Client: The target is the bacterial XisI protein: MDSTNNQLNQYRAIIEQTLTDIANYIPQDNEAPHKTLFDRNADSYGVIEVGWDDYHRVHQFIIHVELINGKVWVQADNTDLNVTRELERAGIPKSAIVLGFHSPSVRPFTEYAIA

The starting binder is this minibinder: RLISFRIDIGPLKAKASEGEIAREVAVAVFASLLNNFQYIPDEQIDAMKSLLEIVEEFTPEEALDIAKEIFENNGYEFEWEPEEDYYEVEYRRQ

Consultant: All structures and binding changes discussed here are computed, with none measured in the lab.

Client: What do the binder swaps F30→Y and N35→D do?

Consultant: They are expected to reduce affinity. Both sit in helix 1. Y30 still rests on the target's F109, but D35 loses one of asparagine's hydrogen bonds to the target's E111 and brings a negative charge near it. Repulsion is plausible, though the swaps cannot be judged separately.

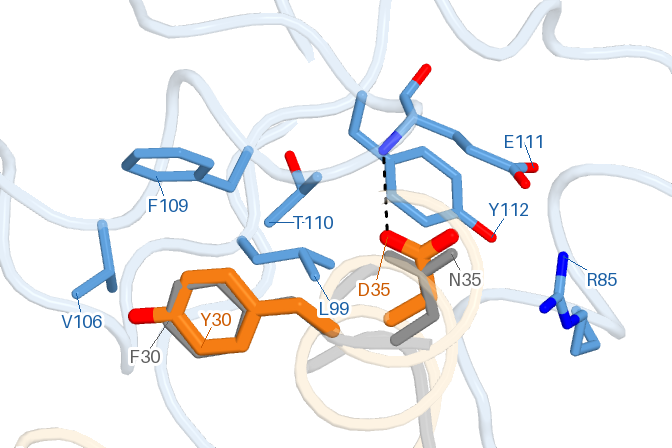
F30→Y and N35→D near the target's F109, E111 and Y112, with old side chains gray, new ones orange and target residues blue. Only one of the repeated predictions is pictured each time, with dashes for its possible hydrogen bonds; the text counts only contacts that most of the models share.

Client: And L34→Q?

Consultant: Computed binding goes down sharply. In the parent, L34 of helix 1 lies against the target's H102, V106, F109 and T110, and its backbone hydrogen-bonds to H102. The mutant has no reliable placement, suggesting that this largely nonpolar patch suits polar glutamine poorly.

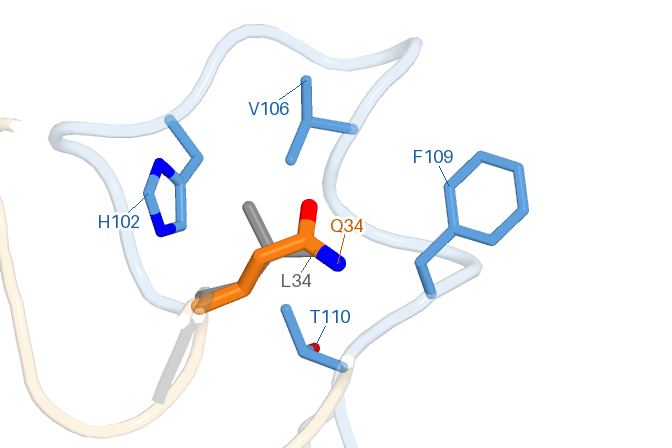
L34→Q with the target's H102, V106, F109 and T110.

Client: What about I45→H with L52→Q?

Consultant: That is expected to hurt badly. In helix 2, I45 grazes the target's V106 and L52 leans on its F109. With both made more polar, the binding position becomes uncertain. Lost hydrophobic contact may be why, through either swap or both.

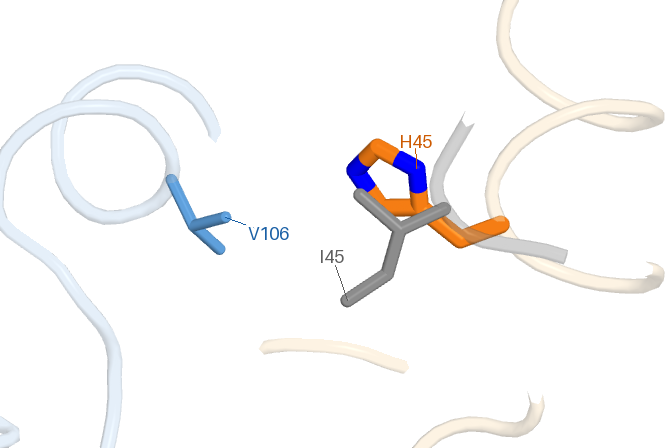
I45→H beside the target's V106.

Client: How does Q38→L fare?

Consultant: It is expected to reduce affinity greatly. From the loop after helix 1, Q38 hydrogen-bonds to the target's N78 and D77 backbone while touching F101. Leucine fits against A76, D77 and F101 but makes neither bond. The binder's Y39 also loses its bond to N78, and N35 its bond to the E111 backbone, so glutamine may steady a wider network.

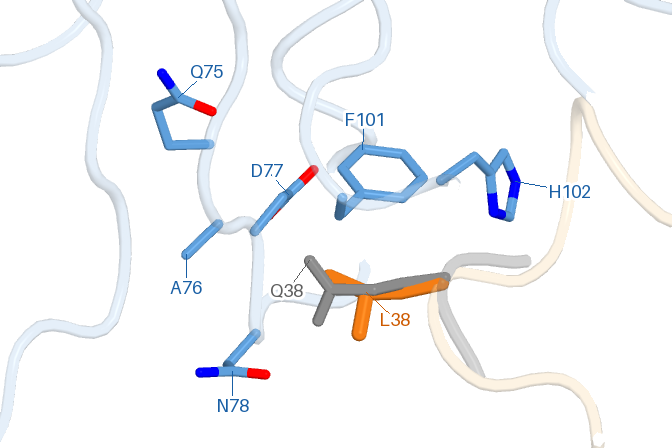
Q38→L with the target's A76, D77, N78 and F101.

Client: And Q38→W with K49→T?

Consultant: Computed binding goes down. Tryptophan keeps the bond to the target's D77 backbone and contacts A76, N78 and F101, but neither it nor the binder's Y39 hydrogen-bonds to N78. In helix 2, T49 gives up lysine's bond to the target's S105. Either swap could contribute, although both mutants at 38 lose the N78 bonds.

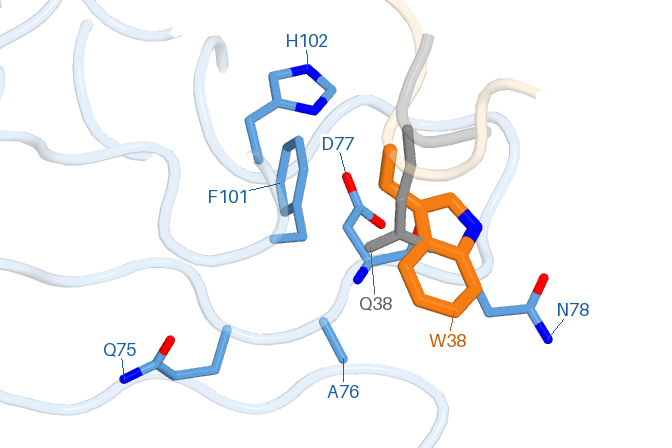
Q38→W with the target's A76, D77, N78 and F101.

Client: What happens with K49→F?

Consultant: It is expected to enhance affinity, and this mutant becomes the parent. The hydrogen bond to the target's S105 gives way to ring packing against V106 and F109. Covering that hydrophobic surface seems worth more than the polar contact, whereas the short threonine offered neither.

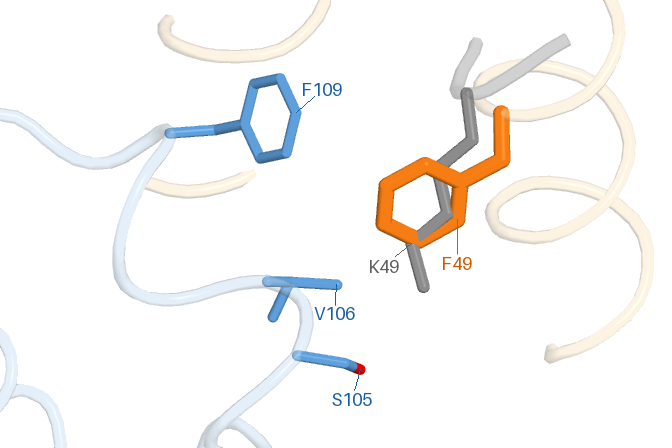
K49→F with the target's S105, V106 and F109.

Client: How about N35→Y with I45→V?

Consultant: The pair is expected to hurt considerably. Y35 abandons the hydrogen bonds to the target's E111 and lies against N82, R85 and Y112, with a backbone bond to N82. V45 brushes V106 as before, while the binder's L34 loses contact with F109. The bulky ring may shift helix 1, but its effect is not isolated.

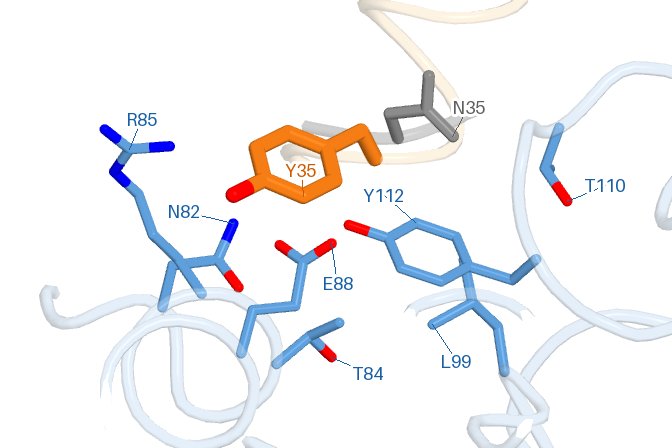
N35→Y with the target's N82, R85, T110 and Y112.

Client: And N35→G with E56→D?

Consultant: Computed binding goes up, and both swaps are carried forward. G35 loses the contacts with the target's T110 and E111, but its backbone hydrogen-bonds to N82, as now does the binder's N36. Position 56, in helix 2, has no lasting target contact either way. Removing a side chain may let helix 1 settle against N82, though glycine cannot take sole credit.

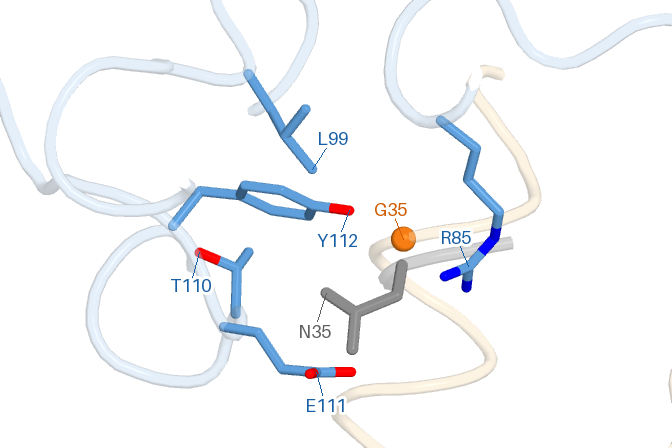
N35→G with the target's R85, T110, E111 and Y112.

Client: What do R1→K and F37→V give?

Consultant: Computed binding falls steeply. R1, at the binder's tip, skims the target's T79 and D80, and lysine skims only D80. Loop residue 37 keeps its backbone bond to the target's H102. These small differences don't explain the drop; perhaps the phenylalanine supports the binder's own fold.

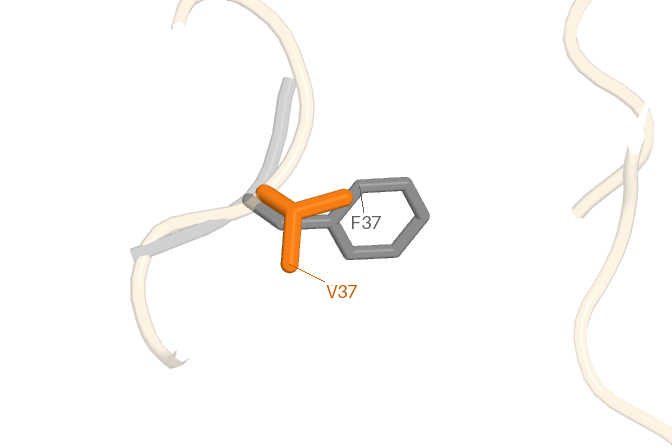
F37→V, with no target residue near enough to draw.

Client: And Q44→L with I66→K?

Consultant: Computed binding holds about level, so the parent stays. These positions, in helices 2 and 3, make no consistent target contact before or after.

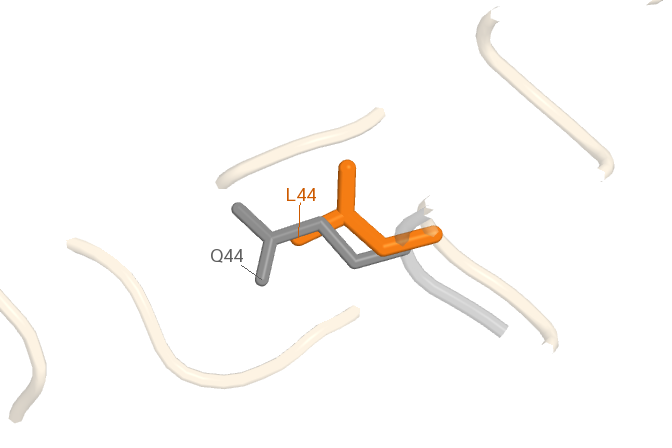
Q44→L, with no target residue close by.

Client: What does A31→Q do?

Consultant: It is expected to reduce affinity severely. A31 in helix 1 only just reaches the target's F109 and E111, and the mutant cannot be placed with confidence. There may be too little room for a longer side chain.

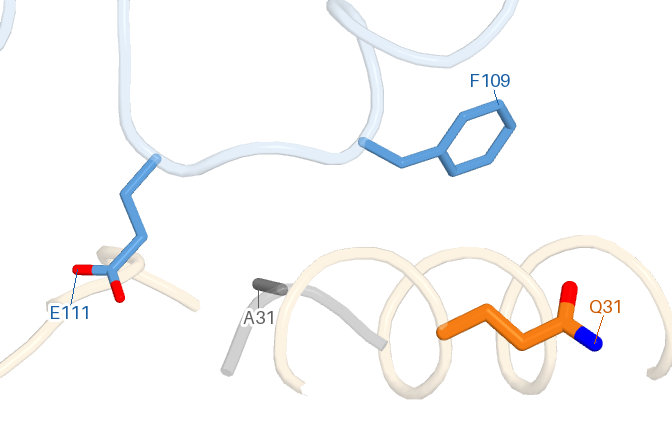
A31→Q overlaid on the parent's pose, beside the target's F109 and E111.

Client: How about L34→F with G35→D?

Consultant: They are expected to hurt a great deal. F34 keeps leucine's contacts except with the target's T110. D35 bonds to the E111 backbone but sits near its like charge, and both bonds to N82 disappear. The binder's F30 also leaves F109, which V27 now touches. Bulk, repulsion or both may displace the helix.

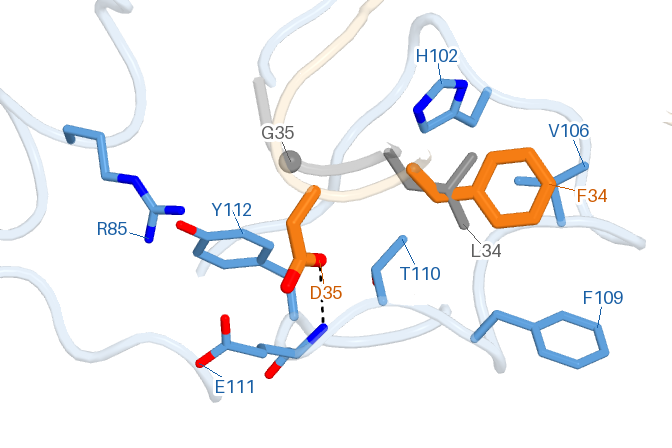
L34→F and G35→D with the target's H102, V106, F109, T110 and E111.

Client: And A31→K with G35→R?

Consultant: Computed binding drops a long way. K31 lies on the target's F109. R35 forms a salt bridge with the target's E111, but also approaches its positive R85 and K94, and the N82 bonds are lost again. Crowding at 31 and repulsion at 35 could each outweigh the salt bridge.

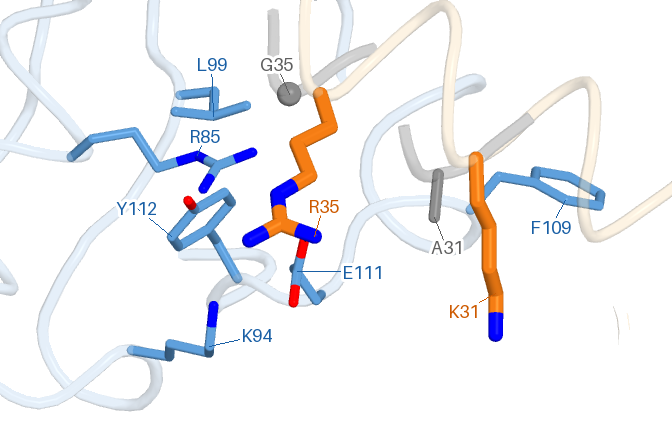
A31→K and G35→R with the target's R85, K94, F109 and E111.

Client: What about Q44→M?

Consultant: Computed binding is essentially unchanged, and the parent is kept. Like glutamine and leucine, methionine finds no stable partner on the target here.

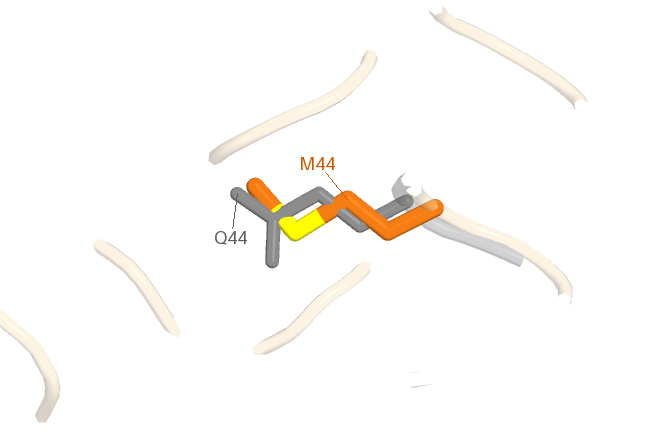
Q44→M, with no target residue near enough to show.

Client: And V27→K?

Consultant: It is expected to help, giving a new parent. Neither side chain at this helix 1 position holds a contact with the target, so the contacts leave the gain unexplained.

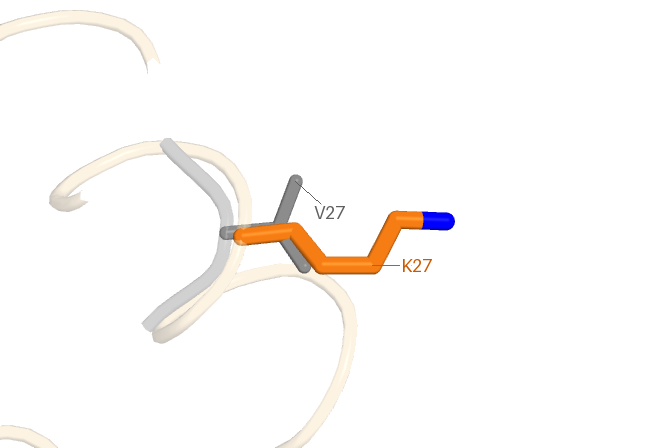
V27→K, with no target residue within drawing range.

Client: How does A31→H fare?

Consultant: It is expected to reduce affinity substantially. Histidine hydrogen-bonds to the target's F109 backbone and presses against F109, T110 and E111, so added contacts are no guarantee. All three larger residues at 31 appear in much poorer mutants, which suggests a tight space.

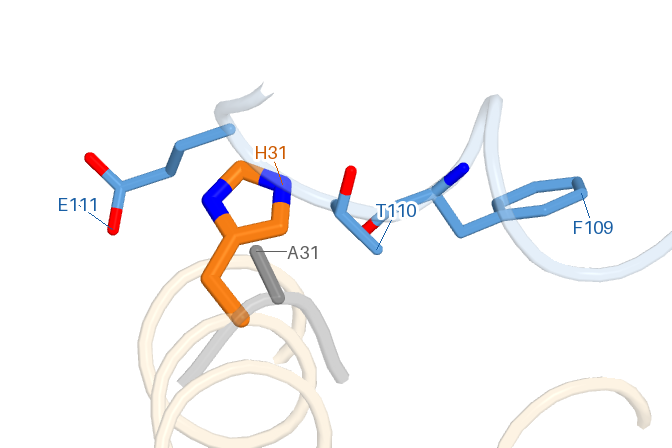
A31→H with the target's F109, T110 and E111.

Client: Which design comes out best overall?

Consultant: The one carrying V27→K, N35→G, K49→F and E56→D. Its interface is confidently modelled, and its computed binding is far above the start's: RLISFRIDIGPLKAKASEGEIAREVAKAVFASLLGNFQYIPDEQIDAMFSLLEIVDEFTPEEALDIAKEIFENNGYEFEWEPEEDYYEVEYRRQ

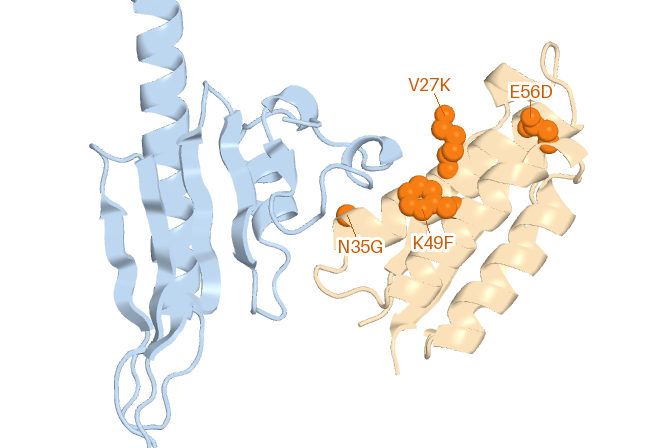
The final complex, with the target pale blue, the binder pale orange and side chains that differ from the start as orange spheres.

Client: So what does this target want from a binder?

Consultant: The predictions favor hydrophobic cover for the target's V106 and F109: binder L34 and F49 reach both, while F30 and L52 rest on F109. Beside that patch they favor hydrogen bonds, from the backbones of binder residues 34 and 37 to H102, from G35 and N36 to N82, from Q38 to D77 and N78, and from Y39 to N78.

They also favor keeping alanine at 31 and lysine at 27, the latter for unclear reasons, while 44 seems tolerant. They argue against polar replacement of L34, bulk at 31 and loss of glutamine at 38. Paired swaps give less certain warnings against charged or large residues at 35, more polar ones at 45 and 52, and replacing R1 or F37.